Interviewer: What is the target, and where does the binder sit?

Designer: It is an ANTAR domain-containing protein from Streptomyces. A 75-residue minibinder lays its first and third helices against a mostly helical surface. The structures are models, and every effect on binding is an estimate that no experiment has checked.

Interviewer: Here is the target sequence: MSPPTPPGRPPLDPPGTIVRSAARGIARRLAEQHQVVGALSSVVDLVDNGESDSALDEIGLVIQHHRLPVPRTEYEWLVVAATQLDSLDSLTDTGVERFVVDER

And the starting binder: PSPAEDAADERTIQQIIKDLAIQFGVDPQEFLEYFLRQRAARPPGLSAEEQLEAVLEDFLEFRRIVMRRRAREAQ

Backbone model:
Amino acid sequence: MSPPTPPGRPPLDPPGTIVRSAARGIARRLAEQHQVVGALSSVVDLVDNGESDSALDEIGLVIQHHRLPVPRTEYEWLVVAATQLDSLDSLTDTGVERFVVDER
Amino acid sequence: PSPAEDAADERTIQQIIKDLAIQFGVDPQEFLEYFLRQRAARPPGLSAEEQLEAVLEDFLEFRRIVMRRRAREAQ
Repeated sequence: MSPPTPPGRPPLDPPGTIVRSAARGIARRLAEQHQVVGALSSVVDLVDNGESDSALDEIGLVIQHHRLPVPRTEYEWLVVAATQLDSLDSLTDTGVERFVVDER
Repeated sequence: PSPAEDAADERTIQQIIKDLAIQFGVDPQEFLEYFLRQRAARPPGLSAEEQLEAVLEDFLEFRRIVMRRRAREAQ
């Protein structure tokens, strides 16, 4: 259950901000191709609930399962997030780097 | 948001800048100065979360600038 009282603002969450942005970017590009992957909204929900480490694991699994292309710039962001969370395994175990596309 | 919250947000943003720079091997003061120049060129009134997004975008560009500079110097 969420806290019953609205406390002060939550702390800034740099790795979560990155993961949420990447999930939204992937979802937007899929929508341009008339595709929807509902699991990307679950990634955003995990970040919004303070579970950014889980969100990083989940976005890696979603990319792997659906073979989603990831622009190199967004992959570099995910590496920053994974480094801050001390969880580079989230990216290497799912092999996200295989789906990276270069931006020309 | 109160003036005290704005000041705390600013301290948090600047600490994130320094931590990113140290973690990824670039000069913290140089990145901070880069960020402040970029922020001065952007419209004012960003929320703390929007400023965090700007820090992250500025960081990736700053890293590219530094890495290109280092590559030129190594030749």

Which residues make up the site?

Designer: The target offers nonpolar surface at Leu12, Pro14, Ile18, Trp77, Val79 and Val80. Its polar residues include Thr17, Thr73 and Gln84, with charges from Arg9, Arg20, Arg72, Glu76 and Glu103. All mutations are in the binder, and each variant is built on the best design so far and compared with it.

Interviewer: What does R64E do?

Designer: Arg64, in the third helix, has no consistent contact with the target. The mutation brings a large predicted gain and is carried forward. Glu64 has no regular partner either, but far away, binder Glu5 and Asp6 engage target Arg9, and binder Asp9 meets target Leu12. Less repulsion among the binder's nearby arginines may steady the helix, though the local contacts offer no explanation.

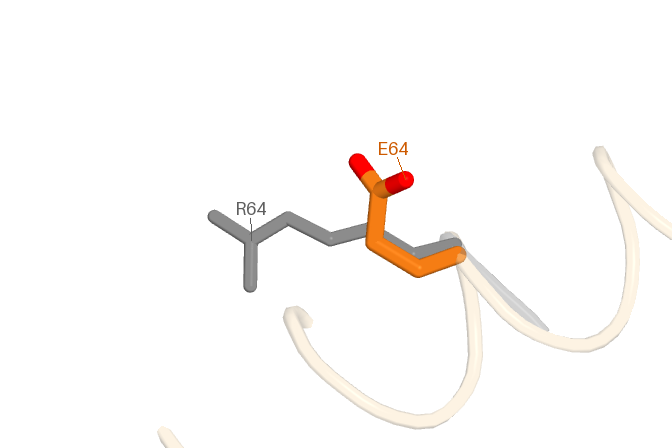
R64E, with the old side chain gray and the new one orange; target residues, blue in close-ups, are too distant to appear here. These views use one predicted model apiece and draw its polar contacts as dashes; the text counts only contacts that most of the models share.

Interviewer: What about F59L?

Designer: Phe59 rests against target Thr73 and Trp77. With leucine, the design is much less likely to bind, by the model, and has no reliable placement on the target. Leucine is still hydrophobic, so the flat aromatic ring may be what suits this spot.

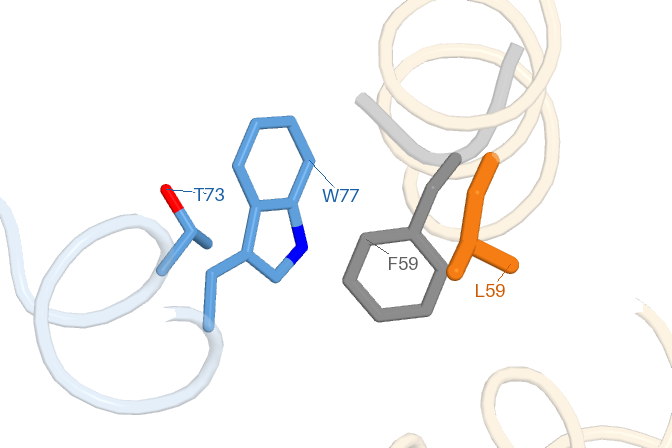
F59L beside target Thr73 and Trp77.

Interviewer: And L20W with L56N?

Designer: Leu20 touches target Trp77 and Val80, while Leu56 touches target Thr17, Ile18 and Trp77. The pair is predicted to be very damaging, and the model cannot settle on a bound arrangement. Tryptophan may crowd the interface, and asparagine may bury a polar group against nonpolar surface, but their effects cannot be separated.

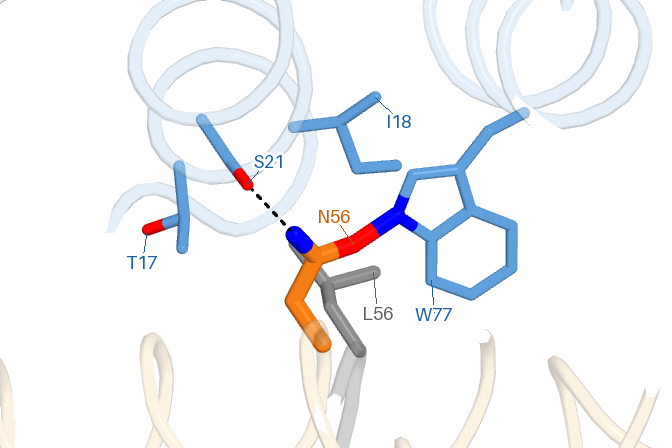
L56N among target Thr17, Ile18, Ser21 and Trp77.

Interviewer: How do D19T and E53Q fare?

Designer: Asp19 hydrogen-bonds to target Gln84, and Glu53 forms a salt bridge with target Arg20. The modelled interaction gets weaker. Thr19 lies against target Val80, while Gln53 only grazes target Thr17 and Ser21. Glutamine has glutamate's size without its charge, so the lost bridge is a plausible cause, though both mutations could contribute.

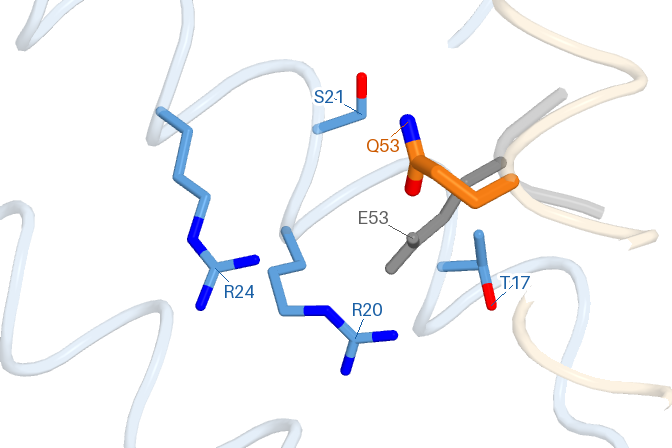
E53Q with target Thr17, Arg20, Ser21 and Arg24.

Interviewer: What happens with E53W alone?

Designer: This replaces the same partner of target Arg20, and the predicted loss is large. Trp53 reaches target Thr17, Ile18, Ser21 and Trp77, but the binder shifts, gaining some first-helix contacts and giving up others with target Arg9, Leu12 and Pro14. The extra packing apparently cannot repay the missing charge pair and the displacement.

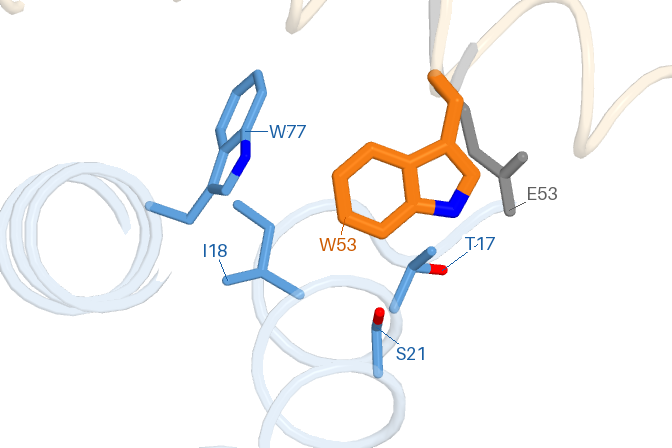
E53W with target Thr17, Ile18, Ser21 and Trp77.

Interviewer: And Q23I, in the first helix?

Designer: Gln23 lies across target Glu76, Val79 and Val80. Isoleucine is predicted to impair binding severely. Of those partners it keeps only Val80, and binder Leu20 loses target Trp77. A shorter, branched side chain probably cannot span this partly polar patch as glutamine does.

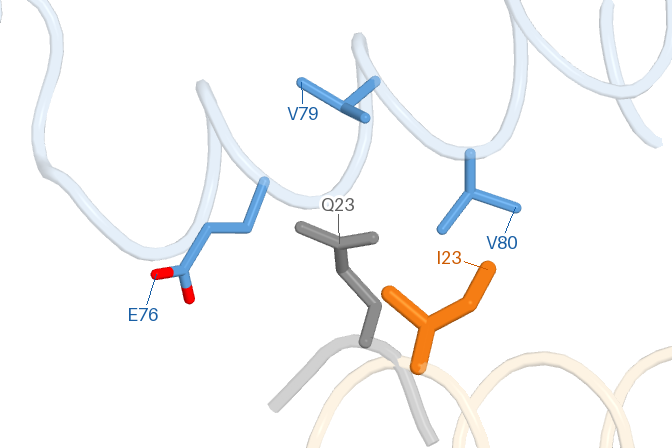
Q23I beside target Glu76, Val79 and Val80.

Interviewer: What comes of L20I with E53R?

Designer: Leu20 sits against target Trp77 and Val80, and Glu53 pairs with target Arg20. The modelled interaction gets much weaker. Ile20 retains only Val80, and Arg53 just brushes target Thr17 and Ser21. Putting a positive charge where Arg20 had a negative partner is probably costly, and isoleucine's different branching may add to that.

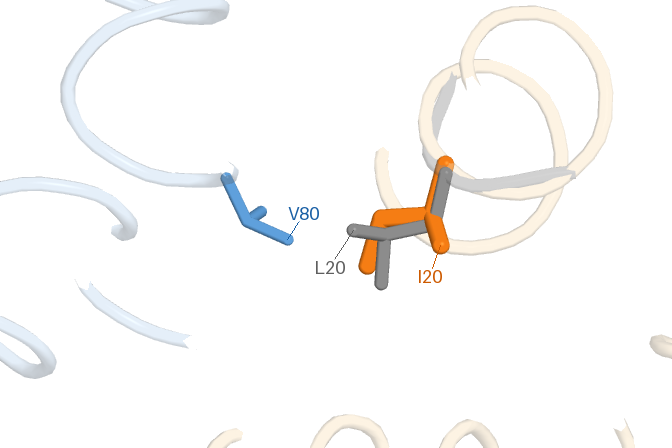
L20I next to target Val80.

Interviewer: How about A48M?

Designer: Ala48 contacts target Leu12. Methionine gives a predicted loss. It touches the same leucine and adds no partner, while contacts rearrange elsewhere, with binder Phe24 gaining target Trp77 and binder Phe59 losing it. A small side chain may let the third helix seat better.

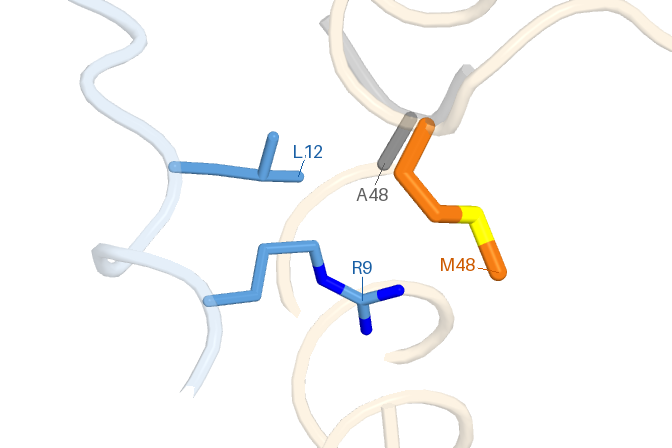
A48M with target Arg9 and Leu12.

Interviewer: And E5I together with D19S?

Designer: Glu5 touches and hydrogen-bonds to target Arg9, and Asp19 hydrogen-bonds to target Gln84. The pair is predicted to be tolerated, with about the same result, so the best design so far stays. Ile5 has no lasting contact, and Ser19 skims target Val80 and Gln84. Those hydrogen bonds seem dispensable, perhaps because water can replace them. That also points toward E53Q as the costlier partner of D19T.

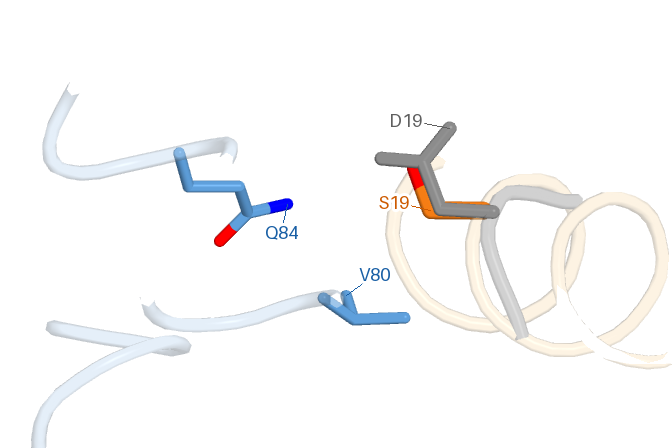
D19S near target Val80 and Gln84.

Interviewer: What do A48F and E49D do?

Designer: Ala48 meets target Leu12, and Glu49 makes a salt bridge with target Arg20. Together the mutations are predicted to be highly damaging, leaving no dependable complex to inspect. Phenylalanine may be too bulky, consistent with A48M, and aspartate may be too short to hold the bridge.

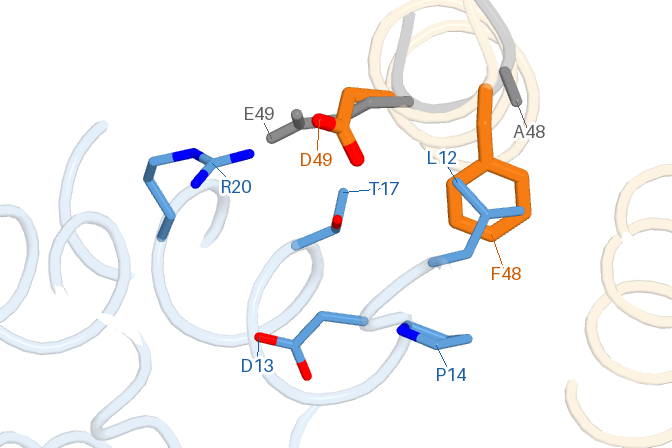
E49D and A48F with target Leu12, Asp13, Pro14, Thr17 and Arg20.

Interviewer: What about L56P with L60F?

Designer: Leu56 covers target Thr17, Ile18 and Trp77, and Leu60 touches target Thr73 and Trp77. By the model, this variant is far less likely to bind, and its position is uncertain. Proline is the natural suspect because it lacks the backbone hydrogen that helical bonding needs, but phenylalanine's share is unknown.

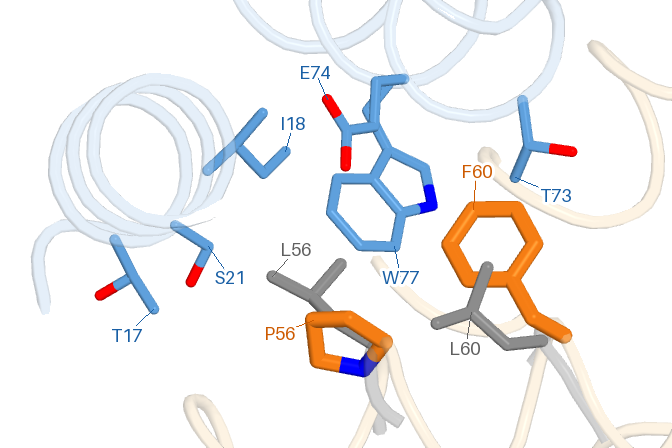
L56P and L60F with target Thr17, Ile18, Ser21, Thr73, Glu74 and Trp77.

Interviewer: And R63Y?

Designer: Arg63 touches and hydrogen-bonds to target Thr73, and forms a salt bridge with target Glu103. There is a large predicted loss, with no convincing bound structure. Tyrosine probably cannot stand in for a flexible, positive side chain beside this acidic part of the target.

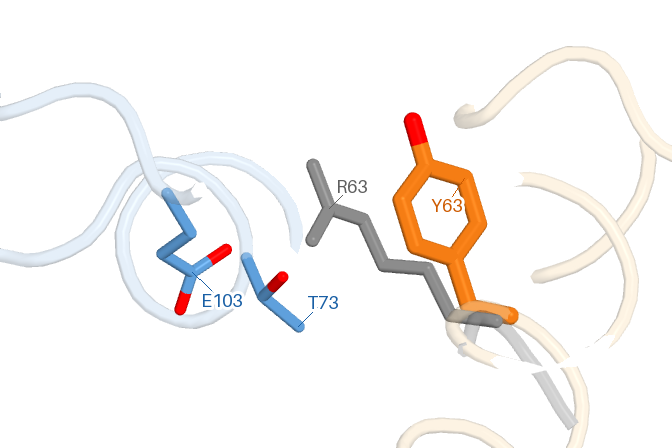
R63Y beside target Thr73 and Glu103.

Interviewer: How do F59H and L60Q fare?

Designer: Phe59 and Leu60 both lean on target Thr73 and Trp77. The modelled interaction gets stronger, and both mutations join R64E in the best design so far. His59 keeps those partners, adds target Glu76, and hydrogen-bonds to Glu76 and Trp77. Gln60 retains only Thr73. Histidine may preserve the flat ring that leucine lacked while adding polar bonding, although neither mutation can take the credit alone.

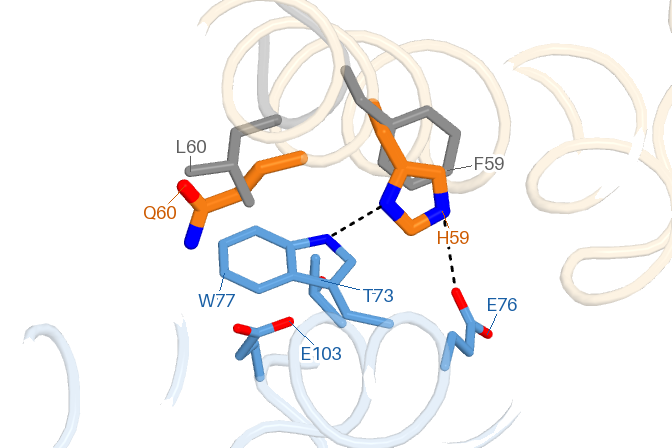
F59H and L60Q with target Thr73, Glu76, Trp77 and Glu103.

Interviewer: What happens with F24K and A48F?

Designer: Phe24 has only a glancing contact with target Glu76, and Ala48 sits against target Leu12. The pair is predicted to impair binding greatly, and the model cannot place the binder reliably. Both variants containing A48F behave this way, which suggests crowding there without clearing the lysine.

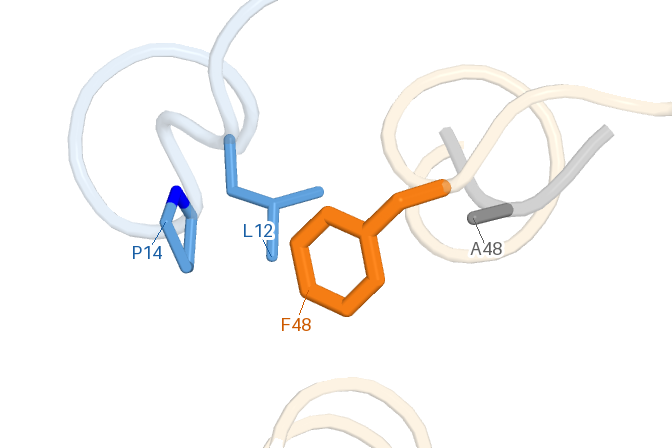
A48F beside target Leu12 and Pro14.

Interviewer: And F24S with Q60E?

Designer: Phe24 grazes target Glu76, and Gln60 rests on target Thr73. This combination is predicted to be advantageous and is carried forward. Ser24 and Glu60 keep those respective contacts, and binder Gln23 regains target Val80. Yet binder His59 loses some packing and its bond to target Glu76, and binder Glu60 and Glu64 lie near the similarly charged target Glu103. The contacts do not readily explain the gain.

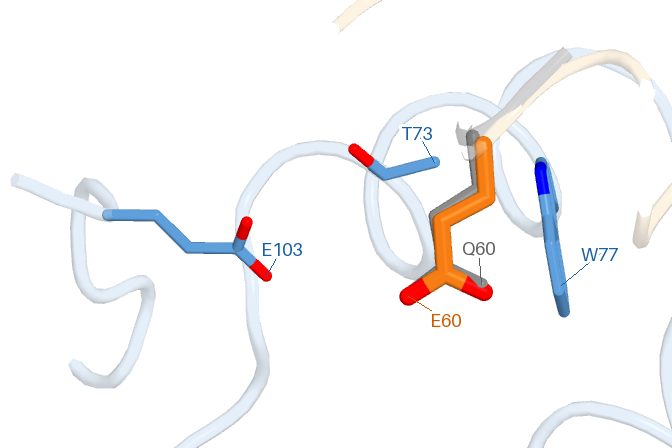
Q60E with target Thr73, Trp77 and Glu103.

Interviewer: What about E5S with E60M?

Designer: Glu5 makes a backbone hydrogen bond to target Arg9, and Glu60 touches target Thr73 near Glu103. Predicted binding is essentially unchanged, so neither mutation is kept. Ser5 hardly reaches Arg9, while Met60 contacts target Thr73 and Trp77 and removes a charge near Glu103. Both positions may be permissive, or opposing effects may cancel.

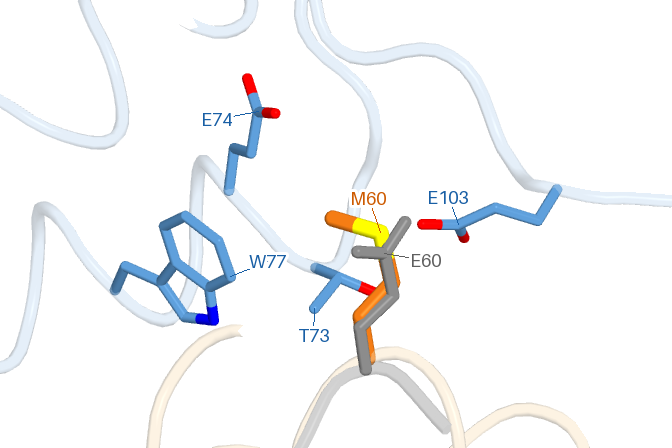
E60M with target Thr73, Glu74, Trp77 and Glu103.

Interviewer: Which design comes out best overall?

Designer: The one carrying F24S, F59H, L60E and R64E relative to the start. By the model it is far more likely to bind than the starting binder, and its interface is predicted with confidence.

Its sequence is: PSPAEDAADERTIQQIIKDLAIQSGVDPQEFLEYFLRQRAARPPGLSAEEQLEAVLEDHEEFREIVMRRRAREAQ

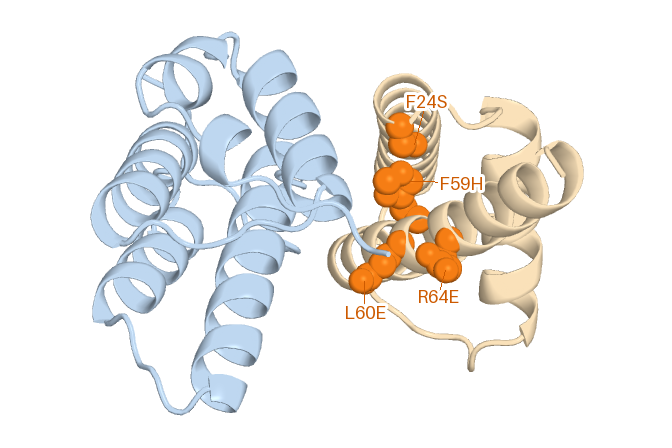
The whole final complex, with the target pale blue, the binder pale orange and side chains that differ from the start as orange spheres.

Interviewer: So what does this target want from a binder?

Designer: The predictions favor a closely fitted nonpolar center, with binder Leu20 and Leu56 against target Trp77, Val80 and Ile18. Binder Thr12, Ile16, Ala48 and Leu52 cover the patch around target Leu12 and Pro14. Of that group only position 48 is varied here, and it does best small.

Around the center, they favor complementary charges: binder Asp6 and Asp9 facing target Arg9, binder Glu49 and Glu53 facing target Arg20, and binder Arg63 near target Glu76 and Glu103. In the binder they also favor glutamine's reach at 23, a flat ring such as histidine at 59, and glutamate over arginine at 64. Positions 5, 19, 24 and 60 appear to allow more choice, though that evidence comes from paired mutations.

The models argue against bulk at binder position 48, losing the negative charge at 53, and replacing the ring at 59 or the arginine at 63. They also suggest leaving the leucines at 20 and 56 alone and keeping proline out of the third helix. A larger or more hydrophobic side chain is not enough to improve predicted binding, because its shape and charge have to suit the patch it faces.